# Tuning an antibody against an HPr domain, swap by swap

The target was an HPr domain-containing protein from Eubacteriales, and the sequence used may be just one domain of it.

Target sequence: MKKVMIKLSTITDIRDFVSQVTLYDGDVDLSSGRYVVDGKSIMGIFSLDLLKPIEMTVSNDKTAGELLSRISSFIVK

Starting antibody Fv: VH: EVQLVESGGGLVQPGGSLRLSCAASGFTFSDYLMNWVRQAPGKGLEWVGQIISHNGKSTTHYAESVKGRFTISRDDSKNSLYLQMNSLKTEDTAVYYCARGDLYTDGGFDYWGQGTTVTVSS VL: DIVMTQTPLSLSVTPGQPASISCKSSQSLVTARGISVLNWVLQKPGQSPQRLIYEASNRASGVPDRFSGSGSGTDFTLKISRVEAEDVGVYYCMQVMNQYTFGQGTKLEIK

Here is the predicted structure of the unmutated complex.
Amino acid sequence: MKKVMIKLSTITDIRDFVSQVTLYDGDVDLSSGRYVVDGKSIMGIFSLDLLKPIEMTVSNDKTAGELLSRISSFIVK
Amino acid sequence: EVQLVESGGGLVQPGGSLRLSCAASGFTFSDYLMNWVRQAPGKGLEWVGQIISHNGKSTTHYAESVKGRFTISRDDSKNSLYLQMNSLKTEDTAVYYCARGDLYTDGGFDYWGQGTTVTVSS
Amino acid sequence: DIVMTQTPLSLSVTPGQPASISCKSSQSLVTARGISVLNWVLQKPGQSPQRLIYEASNRASGVPDRFSGSGSGTDFTLKISRVEAEDVGVYYCMQVMNQYTFGQGTKLEIK
């Protein structure tokens, strides 16, 4: 598993993020506290507390690097 | 053409309740997040809250000034947005606008209704 | 909360002259993609609000090219190159970085 922190602030942040994740062949989970949602679900993402950075988990380590590169603009420390 | 028509405004006493409606037409209502924005007499615009629906489920967000008192709902089969206002205060006196969220740009609200007036006065 | 501050709050302009409205945010409005998410909204007398400018500098559909937006980060400007009588109303800046917050509004009048 590969984990990174991301920040999604606006409608177009969410849409751009989902467009990249949807093209990825693998599982992507987003979490804030105890809440976990599908990173391919716009509705799921809207249910999270987006005022703070959220945790992204990519289940397939071998393919995670390419996905993380495509969404690198959303990654925070 | 996109149309949003608010109704249900009126005079109500402090502590009372009122339900506003917004009838939508000219677009696929279920595909859009919808908002309420208000404007007190002689004052500026204030966002009240939003609702998004996806696959029969809804998520709502509210401005801090209305949390716990106002409830936003929608009925996609009727192309309608609702605002249930409870425990009304005099500072809730305003014109209430229904507004459609732009889902393609960070452009906020691309269409607005004509507004309905709520007066909270004893 | 992100506080939006407009100056001036009132502006009186001779027709055909330029007008300029400033908007400052209490926090940066730059997204991870480097875009400033600041909008301008106009409310003409007796009318509902309407979108003018989105993402700091993009004109909404149907908005005349005499309207232009500029700025980035925390400091933004709306300019009207030649004010016309139909431009009267109240102009609001609005942030969409975290939920939605409006400036106080700037009333534009013709003198």
């Amino acid at each position: 598993m590969k984990k990174v922190m991301i920040k999604l602030s606006t409608i177009t942040d969410i849409r751009d993020f989902v467009s990249q994740v949807t093209l990825y062949d693998g599982d992507v989970d987003l979490s804030s506290g105890r809440y976990v949602v599908d990173g391919k679900s716009i509705m799921g993402i809207f249910s999270l507390d987006l005022l703070k950075p959220i945790e992204m988990t990519v289940s397939n380590d071998k393919t995670a690097g390419e996905l993380l590169s495509r969404i690198s603009s959303f990654i925070v420390k | 053409e996109v149309q949003l028509v608010e109704s249900g405004g009126g005079l109500v006493q402090p502590g009372g309740s009122l339900r506003l409606s917004c009838a939508a037409s000219g677009f696929t209502f279920s595909d859009y997040l919808m908002n309420w924005v208000r404007q007190a007499p002689g004052k500026g615009l204030e966002w009240v809250g939003q609702i998004i629906s996806h696959n029969g489920k809804s998520t709502t967000h509210y401005a801090e000034s209305v949390k716990g008192r106002f409830t936003i709902s929608r009925d996609d089969s009727k192309n309608s947005l609702y605002l249930q206002m409870n425990s009304l205060k005099t500072e809730d006196t305003a014109v209430y606008y229904c507004a459609r969220g732009d889902l393609y740009t960070d452009g906020g609200f691309d269409y607005w209704g004509q507004g309905t007036t709520v007066t909270v006065s004893s | 909360d992100i506080v939006m501050t407009q100056t001036p709050l009132s502006l009186s302009v001779t027709p055909g002259q330029p007008a300029s409205i400033s908007c400052k945010s209490s926090q940066s409005l730059v997204t991870a993609r480097g875009i400033s998410v600041l909008n301008w909204v106009l409310q003409k007398p007796g009318q509902s609000p309407q979108r003018l400018i989105y993402e700091a500098s993009n004109r909404a559909s149907g908005v005349p090219d005499r309207f232009s937006g500029s700025g980035s980060g925390t400091d933004f400007t709306l300019k009207i190159s030649r004010v016309e009588a139909e431009d009267v109303g109240v102009y609001y800046c609005m942030q969409v970085m975290n939920q939605y917050t409006f400036g106080q509004g700037t009333k534009l009048e013709i003198k």

The site covered two helical stretches and their neighboring loops. One side was largely polar, with target Thr10, Thr12, Arg15 and Asp16 facing the antibody's CDR-H3 and CDR-L1 loops. The other was greasier, with target Met43 and Phe46 under CDR-H2. Numbering runs sequentially along each chain, with VH and VL marking antibody residues.

All structures and binding outcomes here were computer predictions, with nothing measured at the bench. A script made each mutant from the best design so far, the current lead.

## 1. VH His54Tyr/VL Arg33Gln

Against the starting design, the VH His54Tyr/VL Arg33Gln mutant lost on predicted affinity. VH His54 had rested on target Met43, while VL Arg33 had hydrogen-bonded to target Thr12 and formed a salt bridge with Asp16. Neutral glutamine cannot keep that charge pair, a possible cost, but the mutant gave no reliable structure to check.

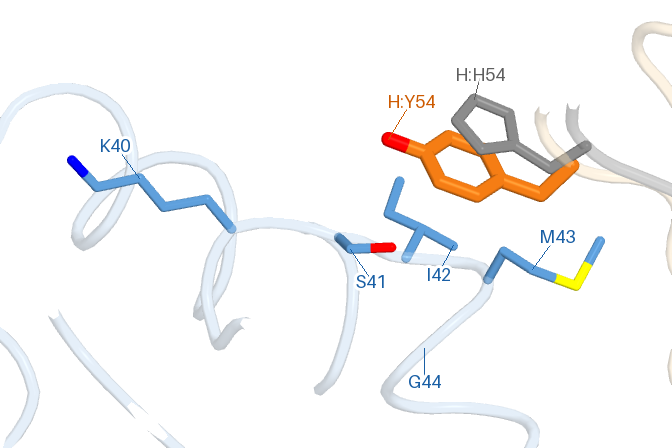
VH His54Tyr overlaid on the earlier pose near target Lys40 to Gly44, with the old side chain gray, the new one orange and target residues blue. Dashes in these pictures mark polar contacts in a single prediction; the text goes by what most predictions agree on, which may be fewer bonds.

## 2. VL Thr31Arg/Arg33Asn

Within CDR-L1, the VL Thr31Arg/Arg33Asn change sharply decreased computed affinity. VL Thr31 had only grazed target Thr10 and Asp13, whereas VL Arg33 had supplied the salt bridge. An arginine two positions earlier apparently could not stand in for it, though the new contacts were too uncertain to read.

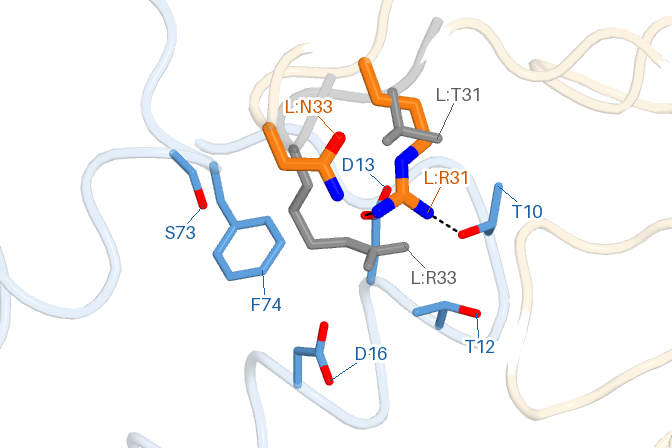
VL Thr31Arg/Arg33Asn with target Thr10, Thr12, Asp13 and Asp16.

## 3. VH Asp102Glu/VL Ala32Ser

The VH Asp102Glu/VL Ala32Ser mutant was predicted to bind less readily than the current lead. VH Asp102 had brushed target Ile11, and VL Ala32 had sat against target Ser73 and Phe74. A polar hydroxyl may suit that aromatic neighbor poorly, but without a dependable pose neither swap could be blamed.

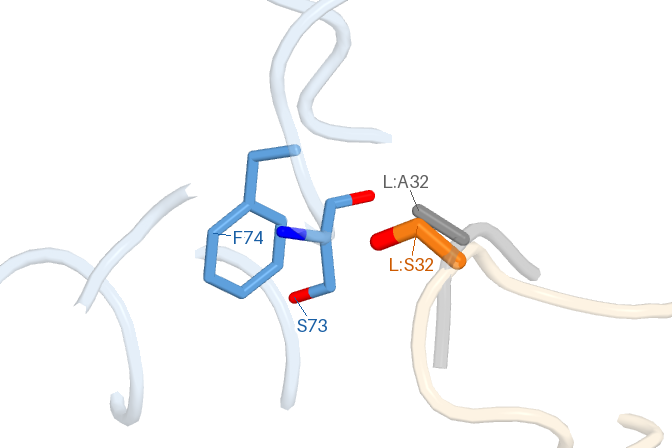
VL Ala32Ser overlaid on the earlier pose beside target Ser73 and Phe74.

## 4. VL Thr31Asn/Asn98Pro

With the current lead as the baseline, VL Thr31Asn/Asn98Pro greatly raised predicted affinity. In CDR-L3, VL Asn98 had leaned on target Leu51 alone, while proline reached Ser9, Leu50 and Leu51. Its rigid, nonpolar ring plausibly suited the leucines and steadied the loop.

VL Asn31 made only light contact, but VL Ala32 gained a backbone hydrogen bond to target Asp13, and VL Met97 settled against target Thr10. Either swap could have contributed, and both were carried forward.

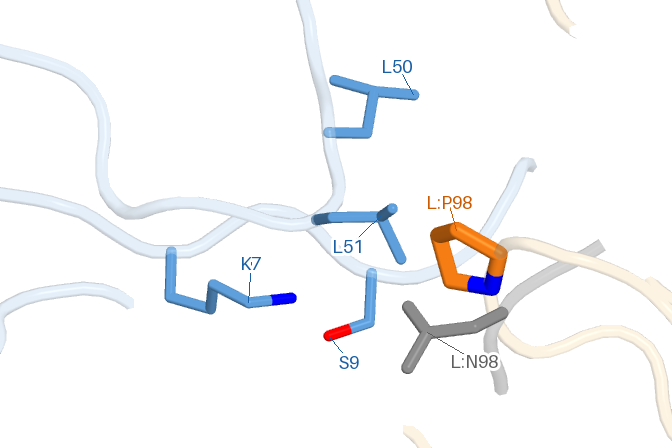
VL Asn98Pro with target Lys7, Ser9, Leu50 and Leu51.

## 5. VH Lys57Glu/VL Met97Gly

The VH Lys57Glu/VL Met97Gly form performed far worse in the predictions than the current lead. Neither residue at VH 57 made steady target contact. VL Gly97 gave up methionine's packing on target Thr10 and merely skimmed Ser9, probably leaving a gap and a floppier loop. A new hydrogen bond from VH His54 to the target Gly44 backbone did not compensate.

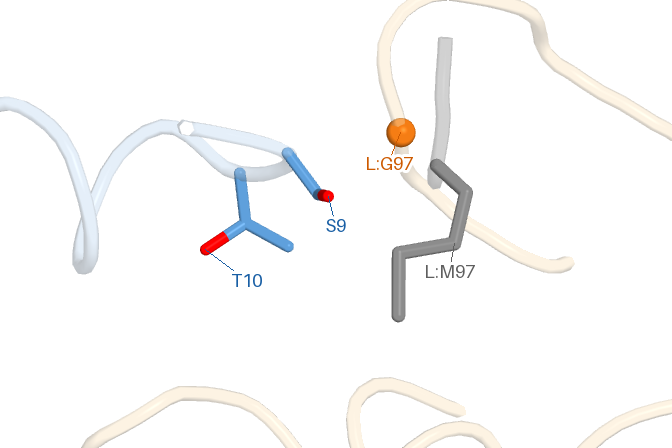
VL Met97Gly beside target Ser9 and Thr10.

## 6. VH Asp31Tyr/VL Glu55Asp

With VH Asp31Tyr/VL Glu55Asp present, the antibody's modelled hold loosened greatly. VH Asp31 had lightly touched target Met43, as VL Glu55 had target Thr12, and neither replacement kept a steady contact. VL Pro98 also lost its packing against target Leu51. These small changes did not fully explain so large a drop.

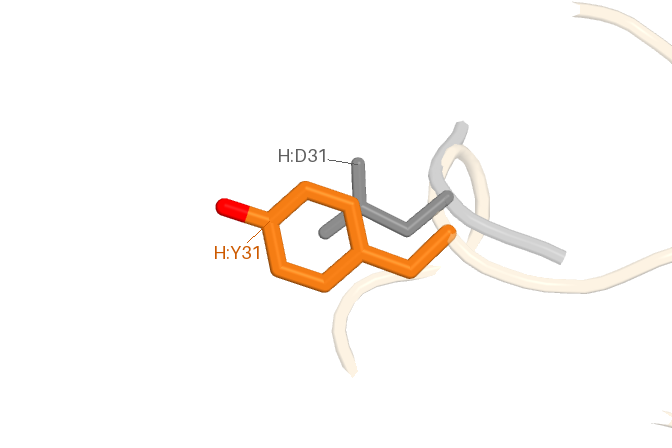
VH Asp31Tyr, with the old binder overlaid on the new pose and no target residue close enough to draw.

## 7. VL Val37Ile/Pro98Tyr

Against the current lead, the VL Val37Ile/Pro98Tyr mutant lost on computed affinity. VL Val37 had fitted against target Thr10, which the larger isoleucine hardly touched. VL Tyr98 kept target Leu50 and Leu51 but lost Ser9. Extra bulk seemed to make a poorer fit along these target loops.

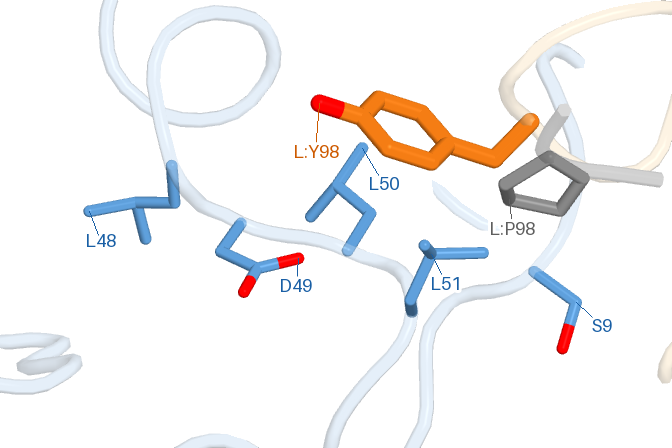
VL Pro98Tyr with target Ser9 and Leu48 to Leu51.

## 8. VH His54Tyr/VL Ala32Gly

The VH His54Tyr/VL Ala32Gly change left predicted affinity about the same. VH Tyr54 kept histidine's packing on target Met43 and Gly44, added Val37 and Ser41, and hydrogen-bonded to the Asp38 backbone. VL Gly32 retained its backbone bond to target Asp13 but, lacking a methyl group, lost Phe74. A gain and a loss may have cancelled, and the current lead stayed.

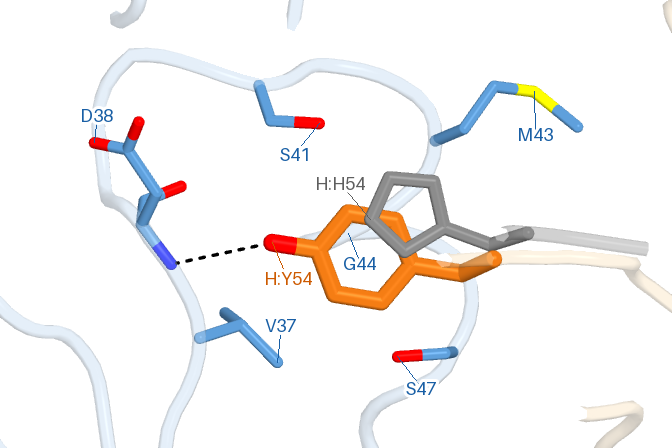
VH His54Tyr with target Val37, Asp38, Ser41, Met43 and Gly44.

## 9. VH Lys57Arg/VL Pro98Asn

The VH Lys57Arg/VL Pro98Asn mutant was expected to bind far less readily than the current lead. No trustworthy pose emerged. VH Lys57 had lacked a steady partner, and arginine preserved its charge, so suspicion fell on losing VL Pro98's fit against target Ser9, Leu50 and Leu51.

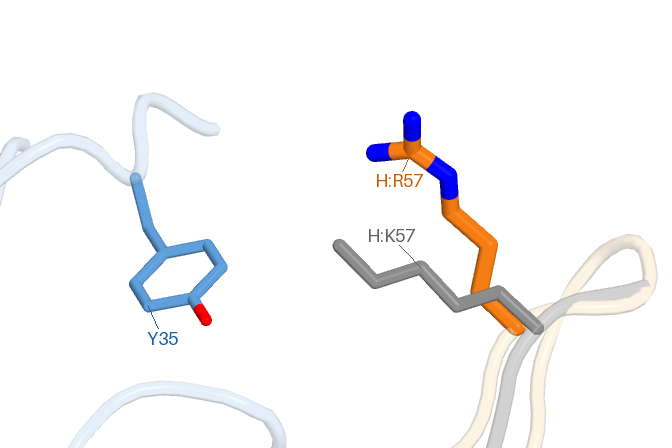
VH Lys57Arg overlaid on the earlier pose near target Tyr35.

## 10. VL Arg33Gln/Pro98Asn

Relative to the current lead, VL Arg33Gln/Pro98Asn lowered modelled affinity. VL Gln33 traded the salt bridge with target Asp16 for a hydrogen bond and packing there, and let go of Thr12. VL Asn98 bonded to target Lys7 and kept Leu51 but lost Ser9 and Leu50, while VL Met97 slipped off target Thr10. The new hydrogen bonds apparently did not repay the lost charge pair and packing.

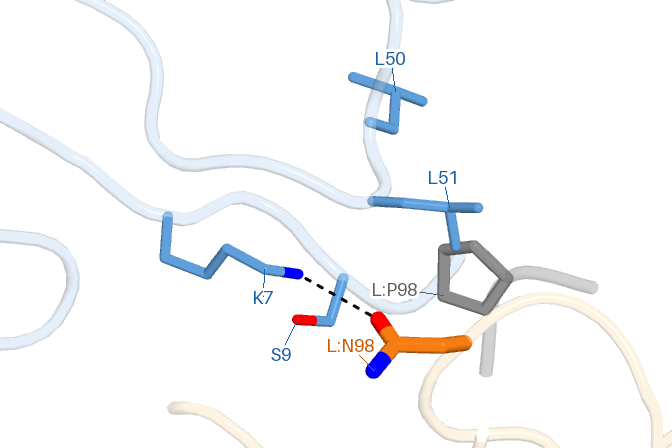
VL Pro98Asn with target Lys7, Ser9, Leu50 and Leu51.

## 11. VH Leu103Lys/Thr105Gln

The VH Leu103Lys/Thr105Gln form was predicted to perform far worse than the current lead. In CDR-H3, the VH Leu103 backbone had hydrogen-bonded to target Arg15, and VH Thr105 had grazed target Ile11 and Thr12. A lysine near that arginine could have been repelled, though the mutant could not be placed with confidence.

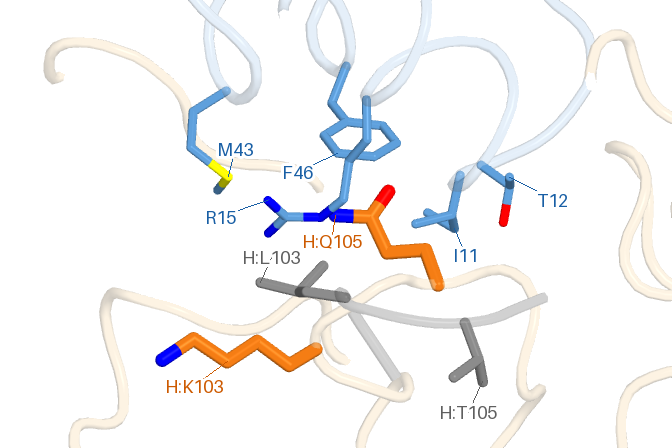
VH Leu103Lys/Thr105Gln overlaid on the earlier pose near target Ile11, Thr12, Arg15, Met43 and Phe46.

## 12. VH Leu103Tyr/VL Val96Trp

Once VH Leu103Tyr/VL Val96Trp was in place, the computed hold on the target became much looser. VL Trp96 pressed against target Thr10, Ile11 and Phe46, where valine had only brushed Ser9 and Thr10. However, VH Tyr103 lost the backbone bond to target Arg15, and VL Gln99 came off target Leu51. The bulky rings may have pushed their loops out of position.

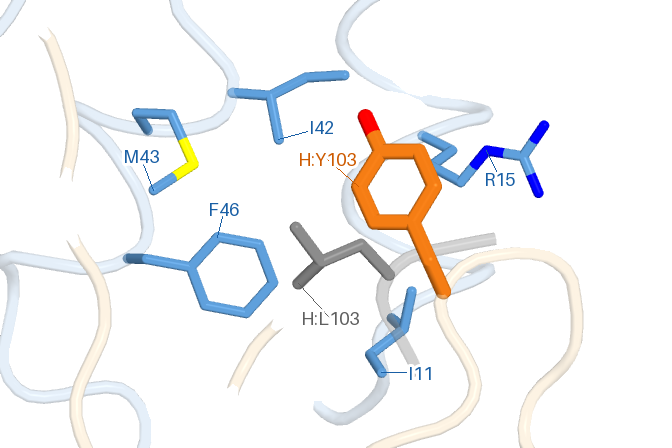
VH Leu103Tyr with target Ile11, Arg15, Ile42, Met43 and Phe46.

## 13. VH His54Leu/Asp106Arg

Against the current lead, the VH His54Leu/Asp106Arg mutant lost heavily on predicted affinity. VH His54 had lain against target Met43 and Gly44. VH Asp106, in CDR-H3, had hydrogen-bonded to target Thr10 and Thr12 and to the backbone of Ile11 and Thr12. The new pose was uncertain, but a long, positive hydrogen-bond donor seemed a poor substitute for a compact acceptor.

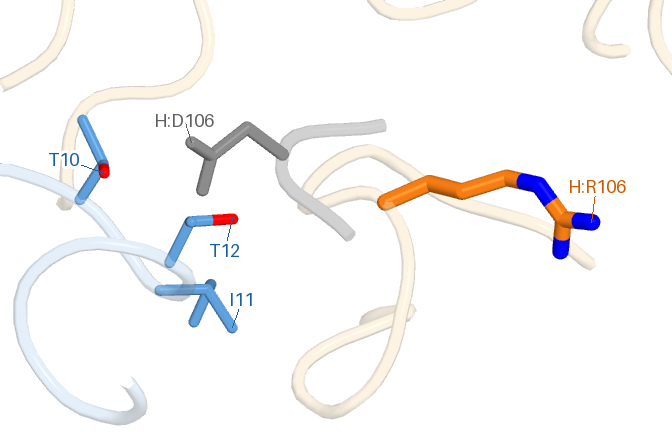
VH Asp106Arg overlaid on the earlier pose at target Thr10, Ile11 and Thr12.

## 14. VH Ile52Met/Asp106Ser

The VH Ile52Met/Asp106Ser change steeply decreased modelled affinity. VH Ile52 had rested on target Phe46, and flexible methionine may have fitted that ring less well. VH Ser106, short and uncharged, probably could not reproduce aspartate's hydrogen-bond network. There was no reliable structure to test either idea.

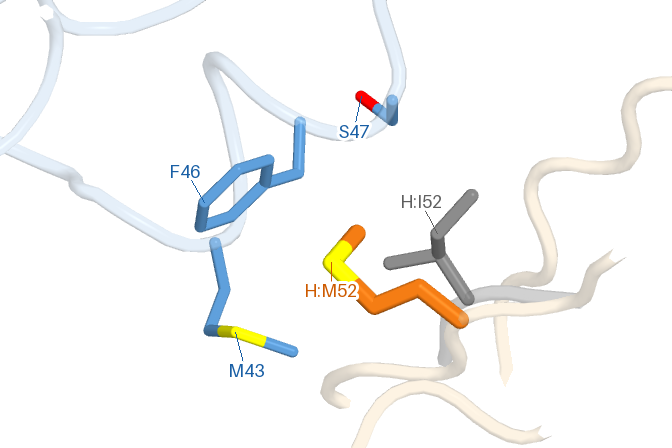
VH Ile52Met overlaid on the earlier pose near target Met43, Phe46 and Ser47.

## 15. VH Phe29Ser/His54Tyr

The VH Phe29Ser/His54Tyr mutant was predicted to bind more readily than the current lead, and both swaps were carried forward. VH 29, in CDR-H1, made no steady target contact before or after. VH Tyr54 kept target Met43 and Gly44, reached Val37 and again hydrogen-bonded to the Asp38 backbone.

Tyrosine's longer reach was the likelier cause, perhaps masked by its partner swaps in mutants 1 and 8. It was never tested alone, so an indirect effect of VH Ser29 remained possible.

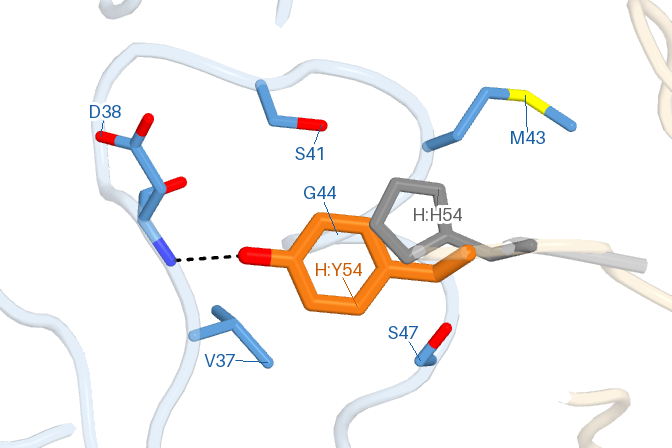
VH His54Tyr among target Val37, Asp38, Ser41, Met43, Gly44 and Ser47.

## 16. VH Asp106Tyr/VL Ala32Val

With the current lead as the baseline, VH Asp106Tyr/VL Ala32Val greatly lowered computed affinity. Tyrosine removed the carboxylate that had gripped target Thr10 to Thr12. Valine may have crowded the spot where VL Ala32 met target Asp13 and Phe74, although the mutant's own contacts could not be established.

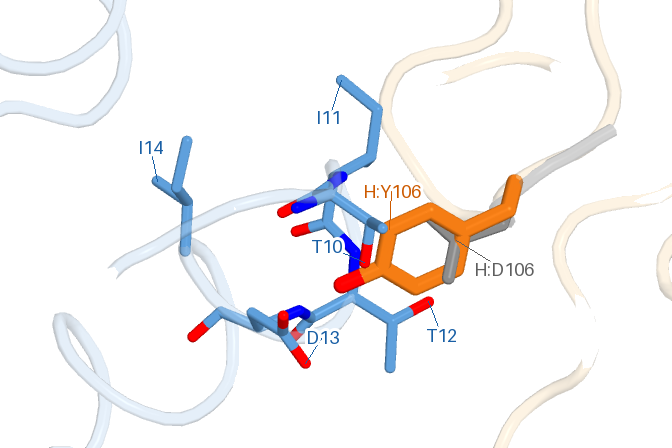
VH Asp106Tyr overlaid on the earlier pose along target Thr10 to Ile14.

## What this target wanted from a binder

The best design was mutant 15, carrying VH Phe29Ser/His54Tyr and VL Thr31Asn/Asn98Pro. Its predicted binding was far better than the starting design's, and its interface was modelled with moderate confidence.

Final antibody Fv: VH: EVQLVESGGGLVQPGGSLRLSCAASGFTSSDYLMNWVRQAPGKGLEWVGQIISYNGKSTTHYAESVKGRFTISRDDSKNSLYLQMNSLKTEDTAVYYCARGDLYTDGGFDYWGQGTTVTVSS VL: DIVMTQTPLSLSVTPGQPASISCKSSQSLVNARGISVLNWVLQKPGQSPQRLIYEASNRASGVPDRFSGSGSGTDFTLKISRVEAEDVGVYYCMQVMPQYTFGQGTKLEIK

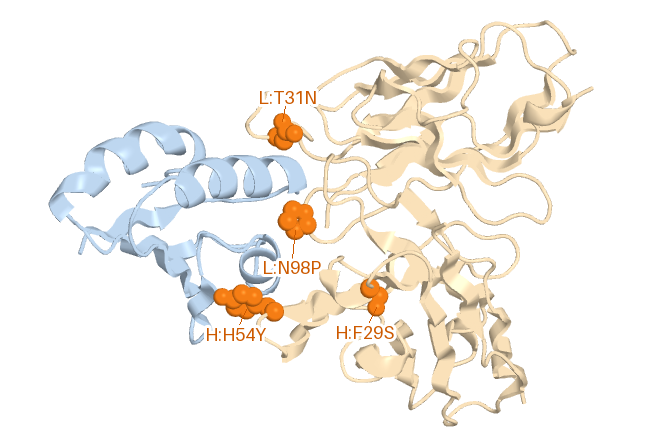
The whole final complex, with the target pale blue, the binder pale orange and the side chains that differ from the start as orange spheres.

Because swaps came in pairs, the lessons for single positions were inferences. On the polar side, the predictions favored a compact, acidic acceptor at VH 106, facing target Thr10 to Thr12, and a positive arginine at VL 33 opposite target Asp16. They also favored keeping VH Leu103 and Tyr104 beside target Arg15, and a small alanine at VL 32 against target Phe74.

Elsewhere they favored close, mostly nonpolar packing: VH Leu33 and Ile52 on target Met43 and Phe46, VL Val37 and Met97 on target Thr10, and VL Pro98 on target Leu50 and Leu51. At VH 54 they leaned toward tyrosine, which could both pack and hydrogen-bond to the target backbone.

The changes to avoid, by these predictions, were replacing VH Asp106, neutralizing VL Arg33, removing VL Pro98, trimming packing side chains to glycine, and adding positive charge near target Arg15 or bulk where the loops already fitted.